Client: The target is the flagella synthesis protein FlgN from Gammaproteobacteria: MGLATLLGTQRDGLQRLTLLLEQECEALTAGNIDGEWLQRIAADKQALLEQLERSEQQRREMQAEHGYAEGDAGARQAARDADCLDDWEAVRAASESAARRNELAGSMLWMRLKHNQRMLDVIHAVSEKTLYDTQGRTGPRSGRLKVSA

The starting minibinder is: KKKKKLKKKFKIFYQPLVEQQKKIKKLLKTGKNFSPETKKLLKQMLVDPKTAKQQMKIVILLKS

Co-folded model of the target and the binder:
């Protein structure tokens, strides 16, 4: 597979990854989490990630085999020598776009973790109060009428 | 160096999510005394831990 073709495939995959990440961000900010939709997004991302990982490994192996340096400098020189520097620049741009969306998705997952912990604390507190109310329900404990869940 | 930073981020982010999701699943499995509303809330809190693992894999891939 030629370098230009491989880079074009990577760009297309990164553009699709960006779209999946946008859908994930939208799903994570919804009032009701659609678990089946998130699972479908995760499956599509997984398949795409496996494809991207294989193509990136292939690119790195080809460049190392031809004596190019690792990183952007080597990738740019390889693309320049193969007359496809524009393709490398497009991959870089798509990668930066995907990275920004991925960082946002990670932040939303972190906020979800925090929100879930608060909800678990509330659920635990309500369960404790219900248990005390059932066992210790006497006339003096009528304050439960105002604060019980 | 980059690998160490990513492992640190993985511990801070991924492991607490996995542990939380395990707790939620256990509550749903064994919590027969919960009201239907509480069970609905617990189900709404489910997030596939694979999503967090994928987020880190994407960071690694895109930093290459």
């Amino acid at each position: 597979m030629g370098l230009a073709t491989l880079l074009g495939t990577q760009r297309d995959g990164l553009q699709r990854l960006t779209l999946l990440l946008e859908q994930e961000c939208e799903a994570l900010t919804a009032g009701n989490i659609d678990g089946e939709w998130l699972q479908r997004i995760a499956a599509d991302k997984q398949a795409l990630l496996e494809q991207l990982e294989r193509s990136e490994q292939q690119r790195r192996e080809m460049q190392a085999e031809h004596g190019y340096a690792e990183g952007d400098a080597g990738a740019r020189q390889a693309a320049r020598d193969a007359d496809c520097l524009d393709d490398w620049e497009a991959v870089r741009a798509a990668s930066e776009s995907a990275a920004r969306r991925n960082e946002l998705a990670g932040s939303m997952l972190w906020m979800r973790l925090k929100h879930n912990q608060r909800m678990l604390d509330v659920i635990h507190a309500v369960s404790e109060k219900t248990l005390y109310d059932t066992q210790g329900r006497t006339g003096p404990r009528s304050g439960r009428l105002k604060v019980s869940a | 160096k980059k690998k160490k930073k990513l492992k640190k981020k993985f511990k801070i982010f991924y492991q607490p999510l996995v542990e939380q999701q395990k707790k939620i699943k256990k509550l749903l499995k064994t919590g027969k005394n919960f009201s239907p509303e509480t069970k609905k809330l617990l189900k709404q809190m489910l997030v596939d831990p694979k999503t967090a693992k994928q987020q880190m894999k994407i960071v690694i891939l895109l930093k290459s």

Consultant: All structures and binding changes here are computed predictions, not observations.

Client: Does Phe13→Ile + Leu41→Ser + Ser64→Pro improve predicted binding? Binder Phe13 touches target Gly106, Leu109 and Trp110, Leu41 meets target Met119, and Ser64 hydrogen-bonds to target Glu56.

Consultant: No, predicted binding stays about the same. Ile13 only grazes target Leu113, and the other two lose steady contact, suggesting that the original interactions contribute little. The start remains the baseline.

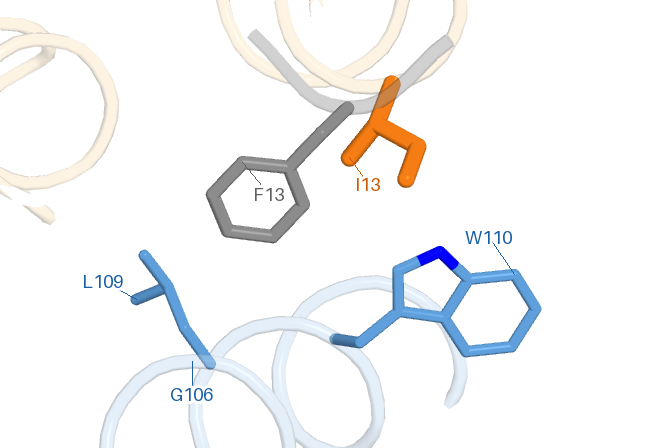
Phe13→Ile near target Gly106, Leu109 and Trp110, with the old side chain gray, the new one orange and target residues blue. Only one of the repeated predictions is pictured each time, with dashes for its possible hydrogen bonds; some don't hold up in repeat predictions, and the text doesn't count them.

Client: Binder Lys23 brushes target Leu120. With Lys23→Ile, is the binder expected to hold on any differently?

Consultant: Not really; the modelled hold is much as before. Isoleucine also just brushes that leucine, and the baseline stands.

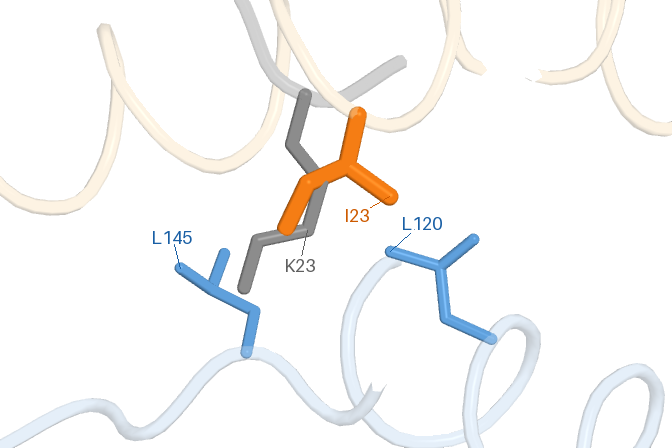
Lys23→Ile with target Leu120 and Leu145.

Client: Does Val47→Ile strengthen the modelled hold? This binder loop residue rests against target Arg112.

Consultant: Yes, it strengthens predicted binding and becomes the baseline. Ile47 keeps that contact and adds target Leu109, probably because its extra carbon reaches more nonpolar surface.

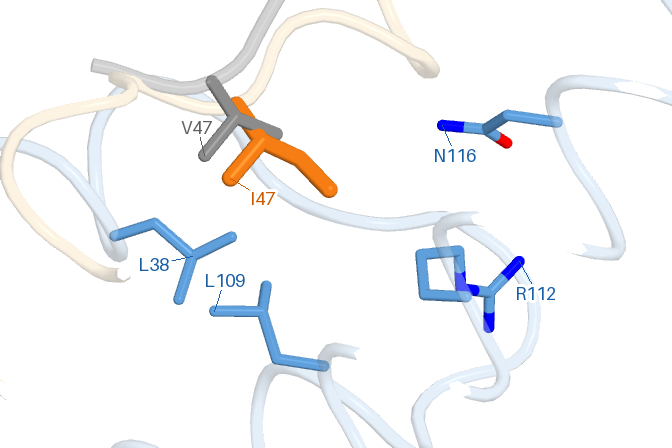
Val47→Ile among target Leu38, Leu109, Arg112 and Asn116.

Client: Briefly, Phe13→Lys and computed binding? In this baseline, the binder's ring lies against target Leu109, Trp110 and Leu113.

Consultant: No appreciable effect is predicted, so it isn't kept. Lys13 retains only target Trp110, while binder Tyr14 picks up target Leu109 and Trp110, perhaps compensating.

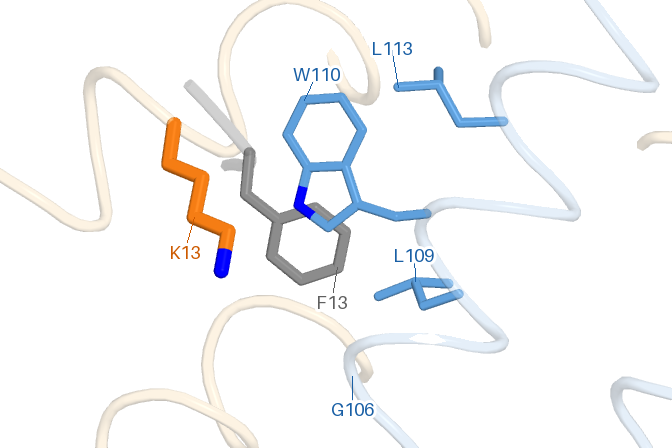
Phe13→Lys beside target Leu109, Trp110 and Leu113.

Client: Is the Thr51→Leu + Leu61→Phe + Leu62→Phe variant predicted to bind better? On the binder's third helix, Thr51 touches target Leu109, Leu61 meets target Leu52 and Glu53, and Leu62 meets target Ser95, Ala98 and Ala99.

Consultant: Yes, computed binding goes up, making this variant the baseline. Those contacts persist, while Leu51 adds target Leu38, Phe61 adds target Leu49 and Glu56, and Phe62 adds target Leu14 and Leu17. Some packing elsewhere is lost. Larger hydrophobic side chains plausibly fill this leucine-rich surface better, though no single substitution can take the credit.

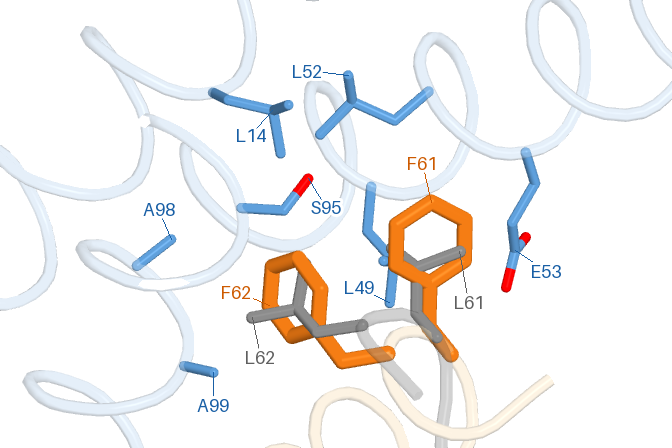
Leu62→Phe and Leu61→Phe with target Leu14, Leu49, Leu52 and Ala98.

Client: Does Leu17→Val + Gln20→Asn + Gln55→Ala change the modelled hold? Binder Leu17 touches target Leu113. Gln20 hydrogen-bonds to the target's Leu113 backbone and Asn116, while Gln55 hydrogen-bonds with target Asn102 and lies against it and Gly106.

Consultant: Yes, it is predicted to weaken, so the baseline stays. Val17 keeps its contact, but Asn20 loses its hydrogen bonds and Ala55 retains only the bond from its own backbone. The shorter side chains may not reach their partners, though their effects can't be separated.

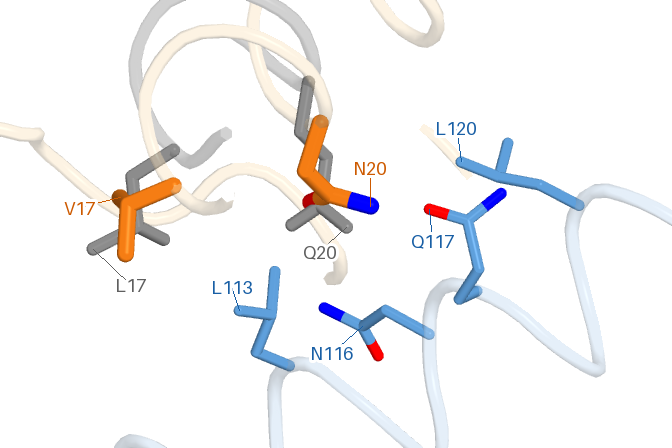
Gln20→Asn and Leu17→Val near target Leu113 and Asn116.

Client: Does Gln20→Glu strengthen computed binding, given that glutamine's bonds to target Leu113 and Asn116?

Consultant: No, predicted binding gets weaker, and the variant is dropped. Glu20 still bonds to target Asn116 but not to the Leu113 backbone. A likely reason is that charged glutamate cannot donate a hydrogen bond to a backbone carbonyl and offers nothing in exchange.

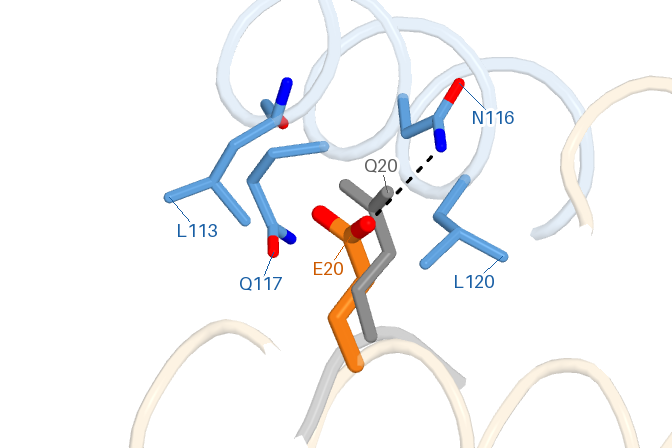
Gln20→Glu with target Leu113, Asn116, Gln117 and Leu120.

Client: And Gln20→Leu, replacing the same hydrogen-bonding side chain?

Consultant: Essentially no predicted effect, and no new baseline. Leu20 forfeits the hydrogen bonds but nestles against target Leu113, Asn116, Gln117 and Leu120. Broader packing apparently makes up for them.

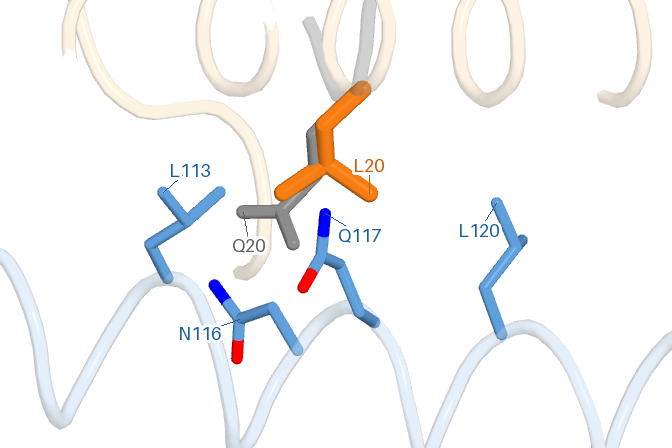
Gln20→Leu with target Leu113, Asn116, Gln117 and Leu120.

Client: Does Phe13→Ile alone improve predicted binding? The binder's ring sits against target Gly106, Leu109 and Trp110.

Consultant: No, computed binding stays about level, and phenylalanine remains. Ile13 merely skims target Trp110 and Leu113, again suggesting that the ring is dispensable.

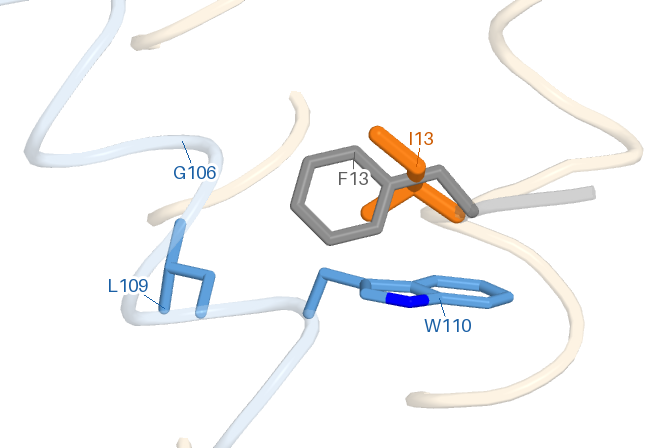
Phe13→Ile beside target Gly106, Leu109 and Trp110.

Client: Thr38, on the binder's second helix, lightly touches target Ile123. Is the Thr38→Ile variant expected to hold any differently?

Consultant: Not really, by prediction, so it isn't adopted. Ile38 makes no lasting contact, so its added hydrophobic surface probably goes unused.

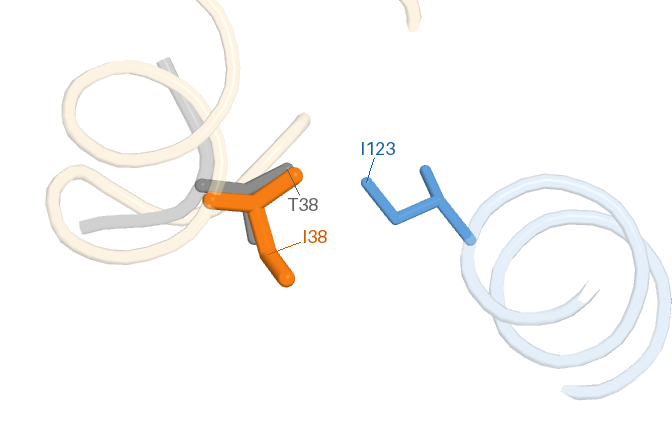
Thr38→Ile near target Ile123.

Client: Does Pro16→Trp + Met45→Gln + Gln55→Thr tighten the modelled hold? Binder Pro16 touches target Leu113, Met45 lies against target Asn116, Met119 and Leu120, and Gln55 engages target Asn102 and Gly106.

Consultant: No, predicted binding gets far weaker, and the baseline stands. Trp16 meets target Gln117 instead, Gln45 loses target Leu120, and Thr55 keeps only its backbone's bond. Binder Gln20 also parts from target Leu113. Added bulk, lost hydrophobic contact and lost hydrogen bonds could all contribute.

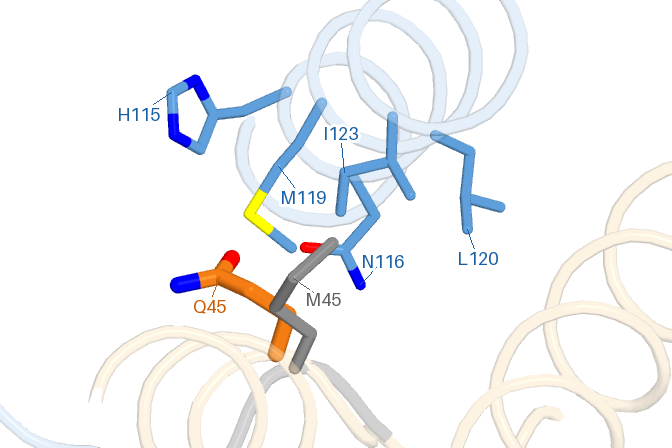
Met45→Gln among target Asn116, Met119 and Leu120.

Client: What about Gln20→Ser + Ile58→Trp + Phe61→Arg? Binder Gln20 bonds to target Leu113 and Asn116, Ile58 touches target Leu49 and Asn102, and Phe61 covers target Leu49, Leu52, Glu53 and Glu56.

Consultant: It severely impairs predicted binding and is discarded. No reliable bound arrangement emerges, so contacts can't explain the result. Tryptophan may crowd the site, or arginine may suit the leucines poorly, but that is conjecture.

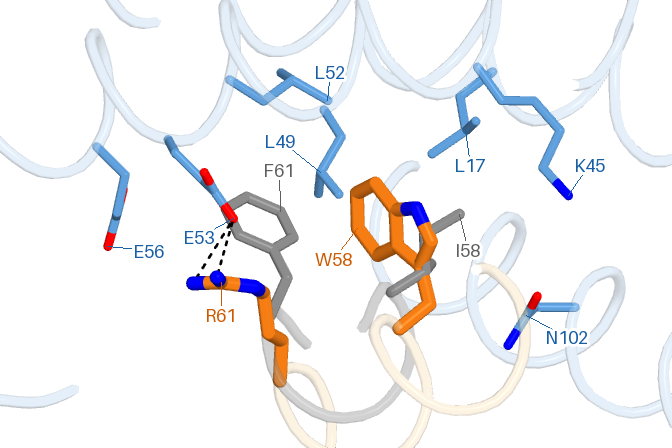
Ile58→Trp and Phe61→Arg with target Leu49, Leu52, Glu53 and Asn102.

Client: Is the Lys23→Glu variant expected to bind better? Binder Lys23 has no stable target contact in this baseline.

Consultant: Yes, predicted binding rises, and this becomes the baseline. Glu23 hydrogen-bonds to target His124, and binder Leu27 settles against that histidine. Binder Gln20 gains a bond to target Gln117, although some contacts elsewhere fade. Since isoleucine made no difference here, the gain probably reflects the new polar partnership more than the removal of lysine.

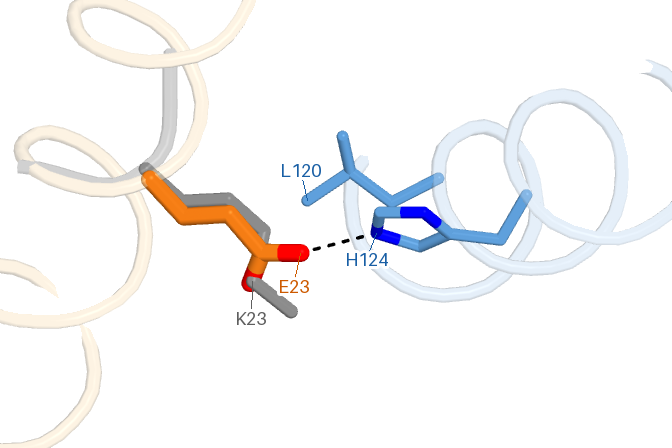
Lys23→Glu beside target Leu120 and His124.

Client: With Gln21→Arg + Gln55→Asn + Lys57→Ala, is the predicted hold different? Binder Gln21 grazes target Asn116, Gln55 bonds with target Asn102, and Lys57 grazes target Gln46.

Consultant: Yes, the modelled hold is far weaker, so the variant is set aside. The binder shifts position: Asn55 bonds to target Ser127, Arg21 has no steady partner, and Ala57 hardly reaches target Ala42. Binder Gln54 also loses its bond to target Lys45. The shift may explain the loss, but no one substitution can be blamed.

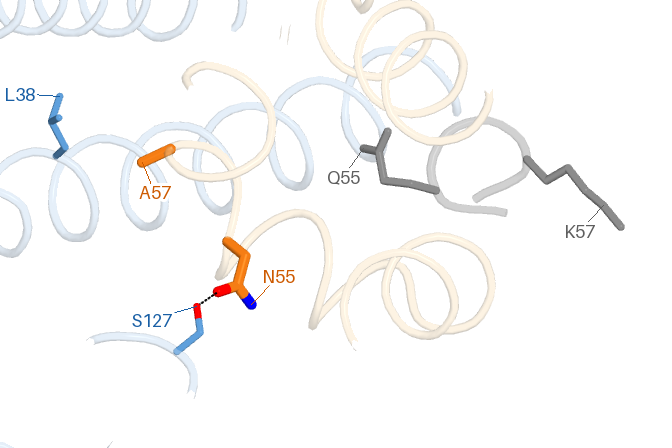
Gln55→Asn and Lys57→Ala with target Leu38 and Ser127, the old binder overlaid on the new pose.

Client: Does Lys2→Ala + Phe13→Ile + Gln20→Glu strengthen predicted binding? Binder Lys2 has no regular partner, Phe13 touches target Leu109 and Trp110, and Gln20 bonds to target Leu113, Asn116 and Gln117.

Consultant: No, computed binding weakens, and the baseline is unchanged. Ala2 stays unengaged, Ile13 keeps target Trp110, and Glu20 hydrogen-bonds only to target Asn116. Glutamate is the likeliest cause, since it also hurts on its own.

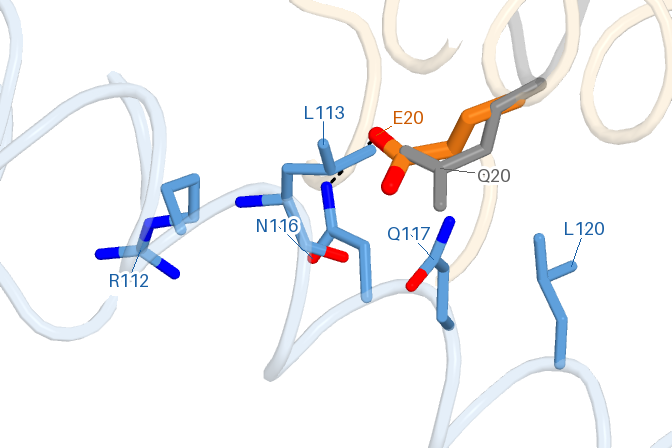
Gln20→Glu near target Leu113, Asn116 and Gln117.

Client: Briefly, Gln55→Asn alone? The binder's glutamine bonds with target Asn102 and touches Gly106.

Consultant: No real effect is expected, so glutamine stays. Asn55 packs less but preserves hydrogen bonding with target Asn102, including to its backbone. A shorter amide seems sufficient, so this substitution alone is unlikely to explain the earlier shift.

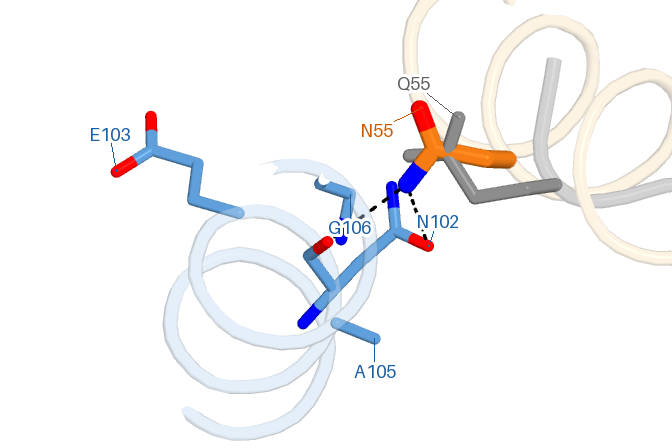
Gln55→Asn beside target Asn102 and Gly106.

Client: Does Glu19→Ala improve computed binding? Binder Glu19 makes no consistent target contact.

Consultant: No, predicted binding is about the same, and it isn't kept. Ala19 doesn't engage the target either, which probably explains why.

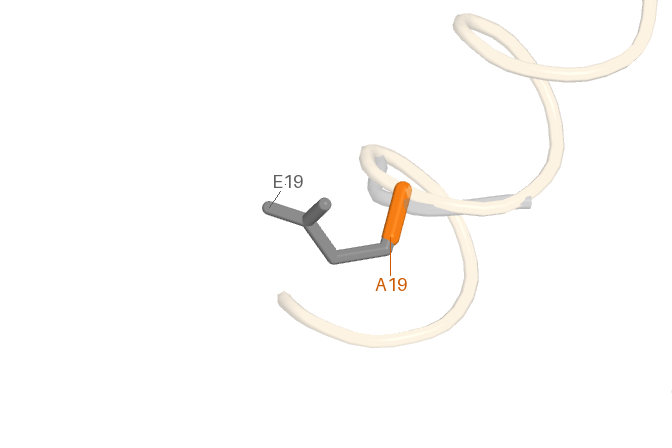
Glu19→Ala, with no target residue close enough to draw.

Client: Which design is best overall?

Consultant: The one carrying Lys23→Glu + Val47→Ile + Thr51→Leu + Leu61→Phe + Leu62→Phe. It has a confidently modelled interface and is predicted to bind far better than the start: KKKKKLKKKFKIFYQPLVEQQKEIKKLLKTGKNFSPETKKLLKQMLIDPKLAKQQMKIVIFFKS

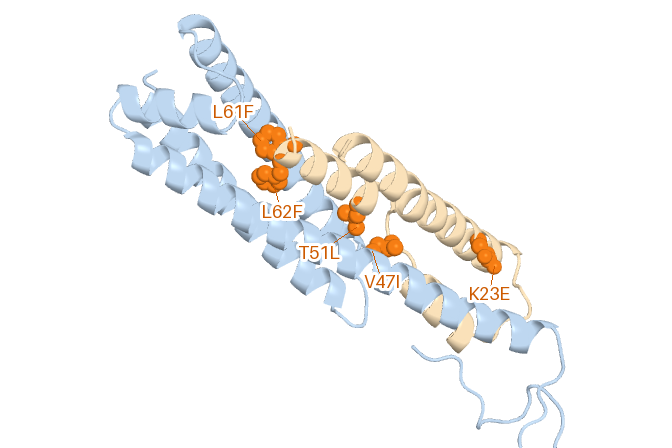
The whole final complex, target pale blue and binder pale orange, with side chains that differ from the start as orange spheres.

Client: What does this target want from a binder?

Consultant: The predictions favor generous hydrophobic side chains against the target's leucines: isoleucine at binder position 47 and, as a group, leucine at 51 with phenylalanines at 61 and 62. They also favor well-placed polar groups: glutamate at 23 for target His124, glutamine or asparagine at 55 for target Asn102, and glutamine at 20 for the target's Leu113 backbone and Asn116, although leucine there does about as well.

Binder positions 13, 19 and 38 appear indifferent to the substitutions tried. The predictions argue against glutamate at 20 and, less directly, against shortening that side chain or removing the amide at 55. Keeping binder Pro16, Met45 and Ile58 and avoiding arginine at 61 also looks prudent, though that evidence comes only from combined substitutions.